# Substitutions in a minibinder against ParE1/3/4

The target is the bacterial toxin ParE1/3/4: MIDKYKITIPSVVKQDIEEIILYYQKDRNDYARQVYDRLVFRIQTLETFPEKGRIVPELQKNNIIGIREVVESYWRIIYRIENDSVIILAVIDGRRNLDDILIRKLKRKFA

The starting binder is: QKKYDKFSDLSPKQQEKVINYAIKQLTDEKYGGSGKPKSRKEAREYAEHLFNIMPKERLKEILKQ

Here is the predicted structure of the unmutated complex.
Amino acid sequence: MIDKYKITIPSVVKQDIEEIILYYQKDRNDYARQVYDRLVFRIQTLETFPEKGRIVPELQKNNIIGIREVVESYWRIIYRIENDSVIILAVIDGRRNLDDILIRKLKRKFA
Amino acid sequence: QKKYDKFSDLSPKQQEKVINYAIKQLTDEKYGGSGKPKSRKEAREYAEHLFNIMPKERLKEILKQ
Repeated sequence: MIDKYKITIPSVVKQDIEEIILYYQKDRNDYARQVYDRLVFRIQTLETFPEKGRIVPELQKNNIIGIREVVESYWRIIYRIENDSVIILAVIDGRRNLDDILIRKLKRKFA
Repeated sequence: QKKYDKFSDLSPKQQEKVINYAIKQLTDEKYGGSGKPKSRKEAREYAEHLFNIMPKERLKEILKQ
């Protein structure tokens, strides 16, 4: 029997997803729906085996450990594991490889 | 109609494709490769879980490989 974790998606992360979806909705509504479904699916996979995601390399280099990622297409889903929960911290476009954006998103108020 | 409502609606070959996808999601070095099913039963349970939550487009992609 496999362990199941509770997934928590804070409102600031829901806003991250909404920004991605709105970008596509203006021209490609059907594609925007597919993107939403794929992101939600990838997040939901973290209910089991959440250690499958690698530690975020740019955070590890900055002595920030325990923050992991999984990838859907070019979107990075940033999260941490807390007891029996998985807390989603950010969803970012991996093609925008800017450490400042990730750090800024991780400093947002979550609770 | 072509809807797959349950994992058992898939042919044995199609089930194998979903199981292989599930194992790859756990063991892929891209993700650190730290997850591993303990048994064939556990791998199947995970595959059934993924089947129940995945978008239909994802299932179509898996079955085409």

Every structure and effect on binding here is a computed prediction, presumably a reasonable guess, and none has been measured.

## L26M and I53Y

Problem: The starting binder, our working design, has no reliable placement on the target, so its contacts are unknown. What happens with L26M in its first helix and I53Y in its second?

Solution: The modelled interaction gets weaker. The variant is not reliably placed either, so contacts cannot explain why.

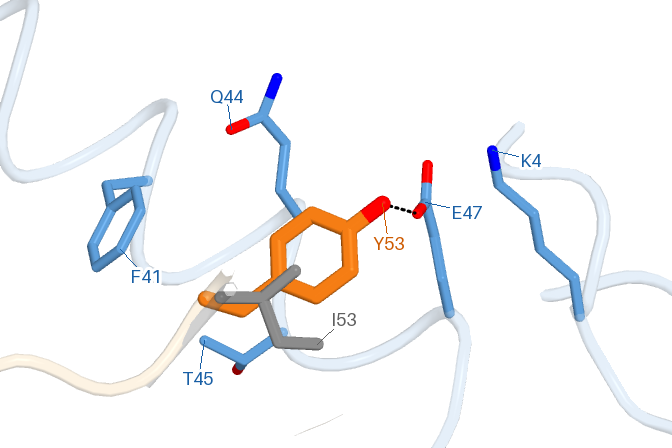
I53Y near target F41, Q44 and T45, with the old binder overlaid on the new pose, the old side chain gray, the new one orange and target residues blue. Dashes in these pictures mark polar contacts in a single prediction; a bond that most other predictions lack is treated as absent in the text.

## L26M and S34D

Problem: What if flexible L26M is paired with S34D, which puts a negative charge in a binder loop?

Solution: Predicted binding is about the same, and the pose stays uncertain. Neither substitution is kept.

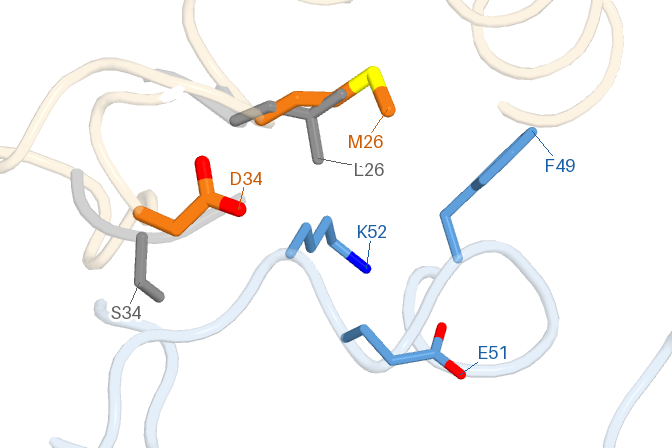
S34D and L26M near target F49, E51 and K52, with the old binder overlaid on the new pose.

## Y21R and E61L

Problem: Y21R trades a ring for a positive charge in the first helix, and E61L removes an acid from the third. How does the pair fare?

Solution: The calculation disfavors it. No dependable interface emerges to show which substitution is responsible.

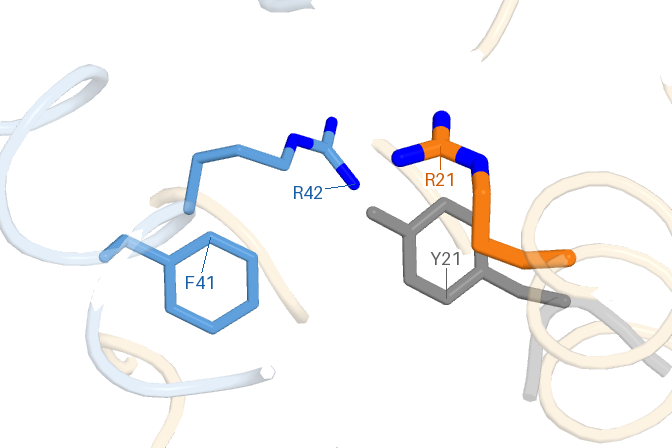
Y21R with target F41 and R42.

## E45K and E61Q

Problem: E45K reverses a charge in the second helix, and E61Q neutralizes one in the third. Does a more positive binder behave differently?

Solution: The modelled interaction is essentially unchanged, with no settled pose. The working design stays.

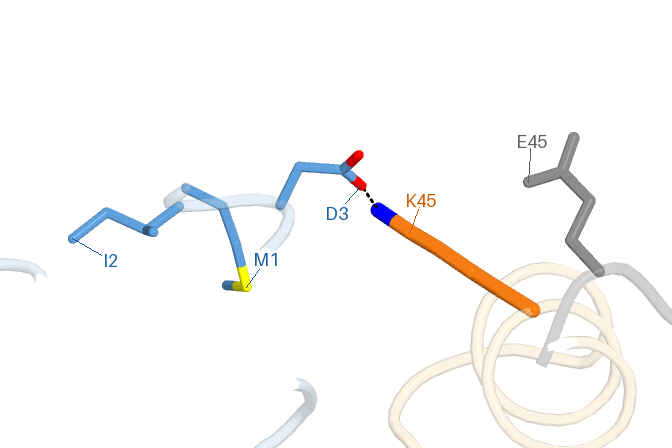
E45K with target M1, I2 and D3.

## Y21H and L50P

Problem: What follows from a smaller ring in the first helix, Y21H, together with L50P in the second?

Solution: The pair is predicted to diminish binding. Proline lacks the backbone NH that helical hydrogen bonding needs and may disturb the helix, though the pose is too uncertain to tell.

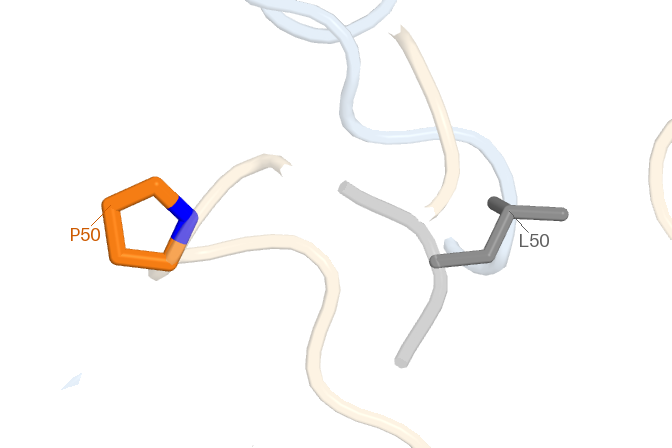
L50P, with the old binder overlaid on the new pose and no target residue close enough to draw.

## Y31F and L50F

Problem: Y31F removes a hydroxyl from the loop, and L50F enlarges a side chain in the second helix. What do two phenylalanines do?

Solution: The modelled interaction weakens. With the binder's placement unresolved, the cause is unclear.

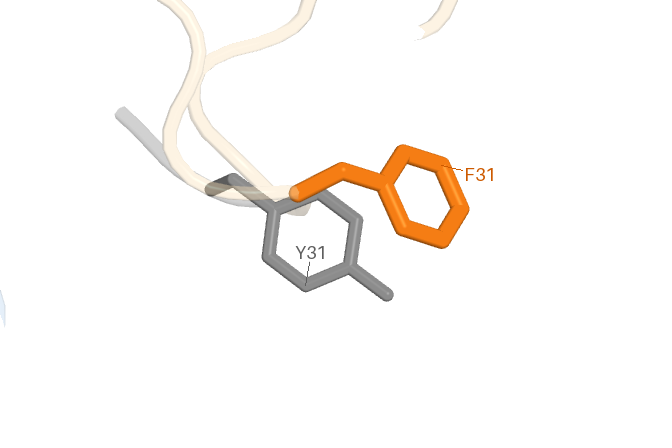
Y31F, with the old binder overlaid on the new pose and no target residue near enough to show.

## Q25L and Y46Q

Problem: Q25L makes a site in the first helix hydrophobic, while Y46Q replaces a ring in the second with an amide. What is the net effect?

Solution: This variant is disfavored by the calculation, and it offers no trustworthy contacts to interpret.

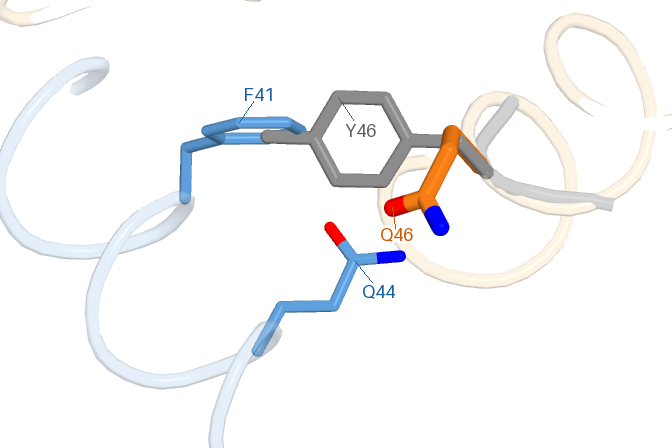
Y46Q near target F41 and Q44, with the old binder overlaid on the new pose.

## G32Q and Y46Q

Problem: Suppose Y46Q comes with G32Q, which restricts the loop's backbone freedom. Which way does the prediction move?

Solution: The modelled interaction gets weaker. The pose remains doubtful, and either substitution could be the cause.

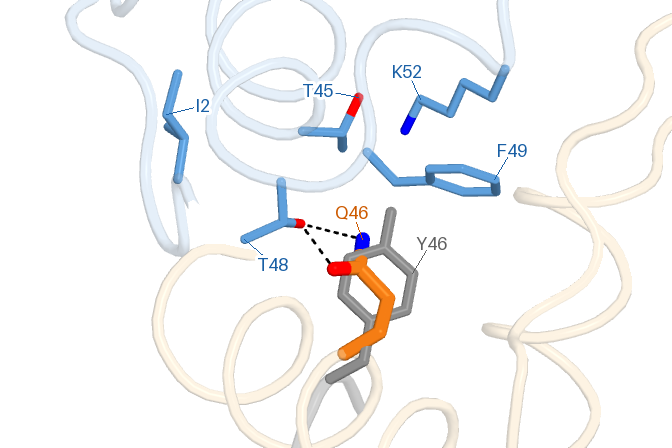
Y46Q with target T45, T48 and F49.

## S34N and K36I

Problem: In the loop, S34N introduces an amide and K36I swaps a charge for a branched hydrocarbon. How does the binder respond?

Solution: The calculation is roughly indifferent and still cannot place the binder. Neither substitution carries forward.

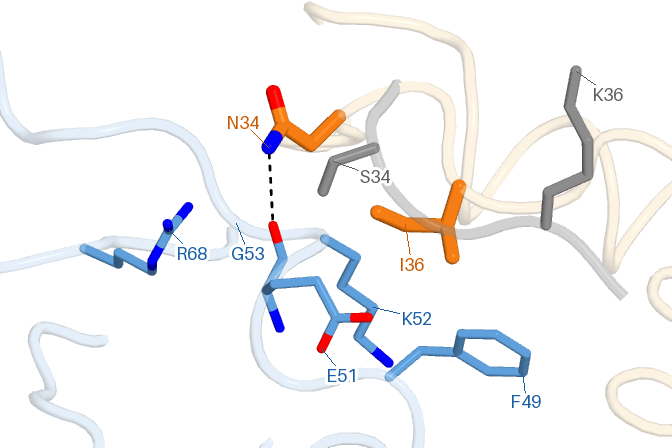
S34N and K36I with target F49, E51 and K52.

## S34G and I53H

Problem: S34G loosens the loop, and I53H puts a polar ring in the second helix. What should we expect?

Solution: Predicted binding diminishes, again without a firm pose. Both variants that replace I53 have lost ground, hinting that isoleucine suits the site, although each carries a second substitution.

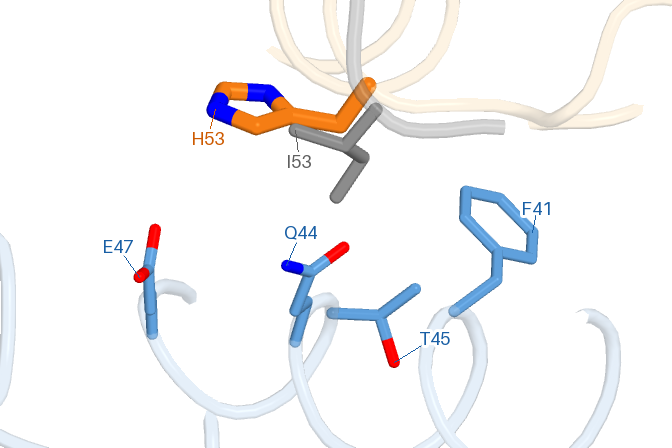
I53H with target F41, Q44, T45 and E47.

## E45N and M54I

Problem: E45N removes a charge from the second helix, and M54I adds branching just beyond it. Does this matter?

Solution: Predicted binding hardly moves and the placement stays ambiguous, so the starting sequence remains the working design.

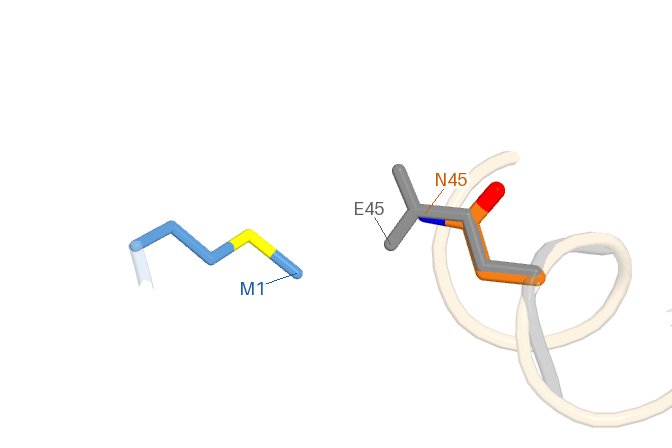
E45N near target M1, with the old binder overlaid on the new pose.

## Y46Q and I53Y

Problem: Together, Y46Q and I53Y shift a tyrosine two turns along the second helix. How is that received?

Solution: The calculation disfavors it and gives no reliable pose. All three variants containing Y46Q fare worse, which casts suspicion on glutamine here without isolating it.

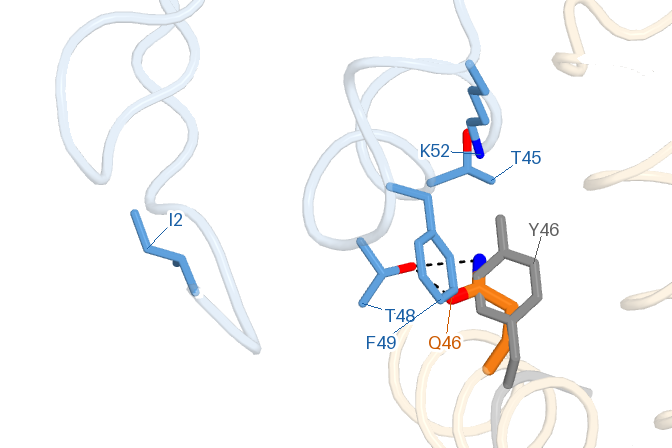
Y46Q with target I2, T45, T48, F49 and K52.

## Y46H and R58L

Problem: Y46H puts a smaller ring in the second helix, and R58L removes a positive charge from the third. Neither old residue has known contacts. What happens?

Solution: The modelled interaction gets stronger, and this variant becomes the working design. A credible pose appears, in which binder H46 hydrogen-bonds to target T48 and packs against F49, while binder L58 rests against target R38 and F41.

Histidine may fit because it combines a compact ring with hydrogen bonding, whereas tyrosine is bulkier and glutamine has no ring. Leucine plausibly suits F41 and avoids repulsion from R38. The credit cannot be divided between the two.

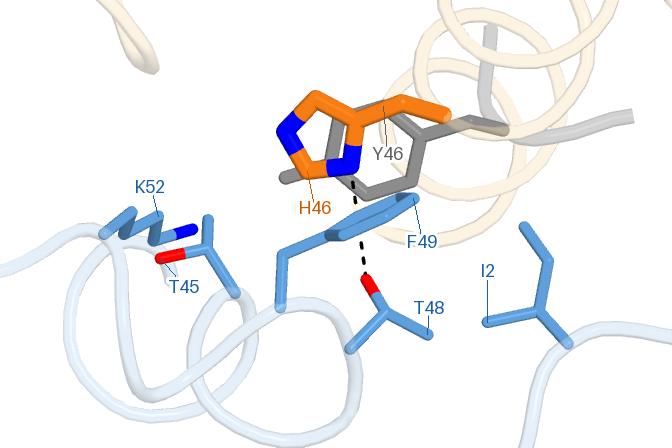
Y46H with target T45, T48, F49 and K52.

## D5K and L50I

Problem: Binder D5, in a loop, has no lasting contact with the target, while L50 packs against target F41 and T45. What do D5K and L50I do?

Solution: They are predicted to boost binding, and both join the working design. K5 makes no lasting contact either, and I50 keeps the same partners. Elsewhere, binder K38 gains a salt bridge with target E51.

Isoleucine may fit this patch better than leucine, and the earlier proline and phenylalanine variants are consistent with a need for a medium aliphatic side chain. D5K could also act indirectly, so the cause remains open.

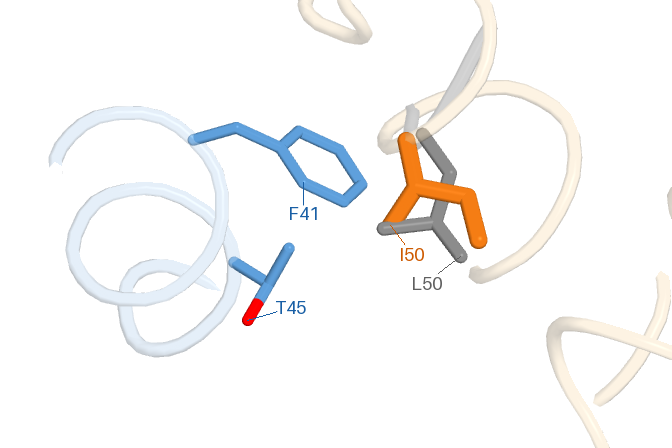
L50I with target F41 and T45.

## E45A and L58Y

Problem: Binder E45 lies against target I2, and binder L58 against target R38 and F41. How does shrinking one with E45A and enlarging the other with L58Y turn out?

Solution: The modelled interaction gets weaker, and both substitutions are dropped. Y58 retains the packing and adds hydrogen bonds to target R38 and E72, but A45 no longer holds contact with I2.

Other contacts shift too. Binder Q25 trades packing for a hydrogen bond with target R42, and binder H46 and H49 gain contacts with target T48 and Q44, respectively. Binder Y31 loses its backbone hydrogen bond to R42, and I50 loses its packing on target T45. The lost packing may outweigh the added hydrogen bonds.

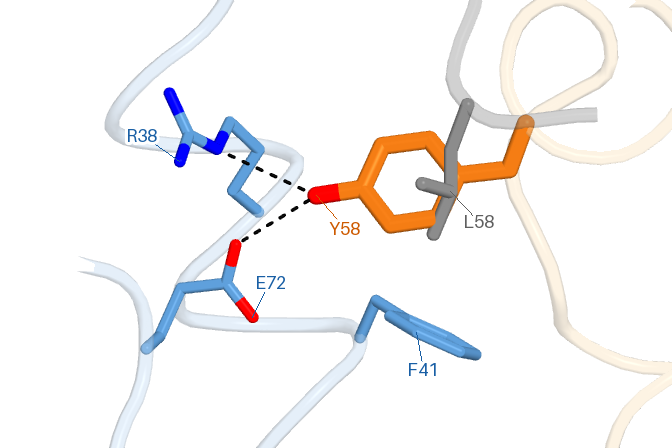
L58Y with target R38, F41 and E72.

## Q25E and K56E

Problem: Binder Q25 packs against target R42, while K56, in the third helix, has no persistent target contact. What comes of Q25E and K56E?

Solution: The calculation strongly favors the pair, and both are kept. E25 forms salt bridges with target R42 and K52, and both hydrogen-bonds to and packs against T45. E56 still makes no persistent contact.

Binder Y21 gains a hydrogen bond to R42, and Y31 now packs against R42 instead of bonding to it through its backbone. Binder H46 gains packing on T48 but loses a hydrogen bond to K52, and I53 loses contact with T45.

Glutamate is close to glutamine in shape, but its charge can pair with both basic neighbors. That is the likeliest explanation, although a contribution from K56E cannot be excluded.

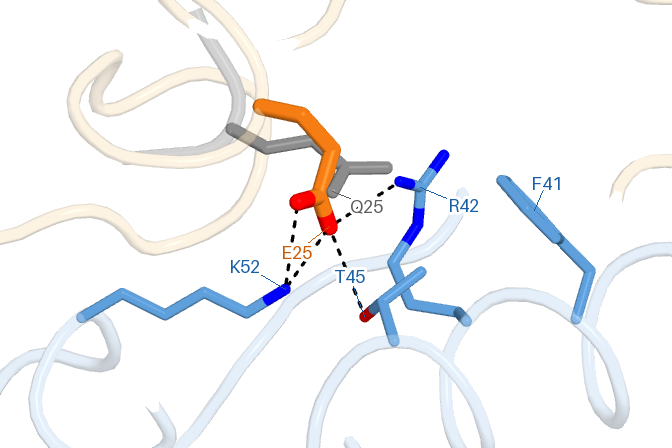
Q25E with target F41, R42, T45 and K52.

## What this target wants

The best design carries D5K, Q25E, Y46H, L50I, K56E and R58L, and is predicted to bind far better than the start, with a confidently modelled interface: QKKYKKFSDLSPKQQEKVINYAIKELTDEKYGGSGKPKSRKEAREHAEHIFNIMPEELLKEILKQ

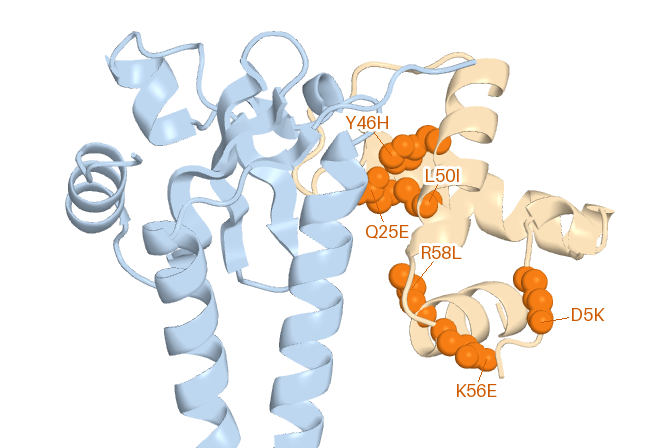
The final complex, with the target pale blue, the binder pale orange and side chains that differ from the start as orange spheres.

The predictions favor an acid at binder position 25, paired with target R42 and K52, and a compact, hydrogen-bonding ring at 46, against target T45, T48 and F49. They also favor hydrophobic cover for target F41, supplied by binder Y21, I50, I53, M54, P55 and L58.

Around this core, binder L26, K38 and E42 pack against target F49, binder E45 touches target I2, and binder H49 hydrogen-bonds to target E47. The binder loop at Y31, G32 and S34 makes backbone hydrogen bonds with target V71, R54 and K52, respectively, so its conformation is probably worth preserving.

Substitutions to avoid, each judged only within a pair, include glutamine at 46, proline or phenylalanine at 50, tyrosine or histidine at 53, and arginine or histidine at 21. The calculation also disfavors E45A with L58Y, a reminder that extra hydrogen bonds need not strengthen predicted binding.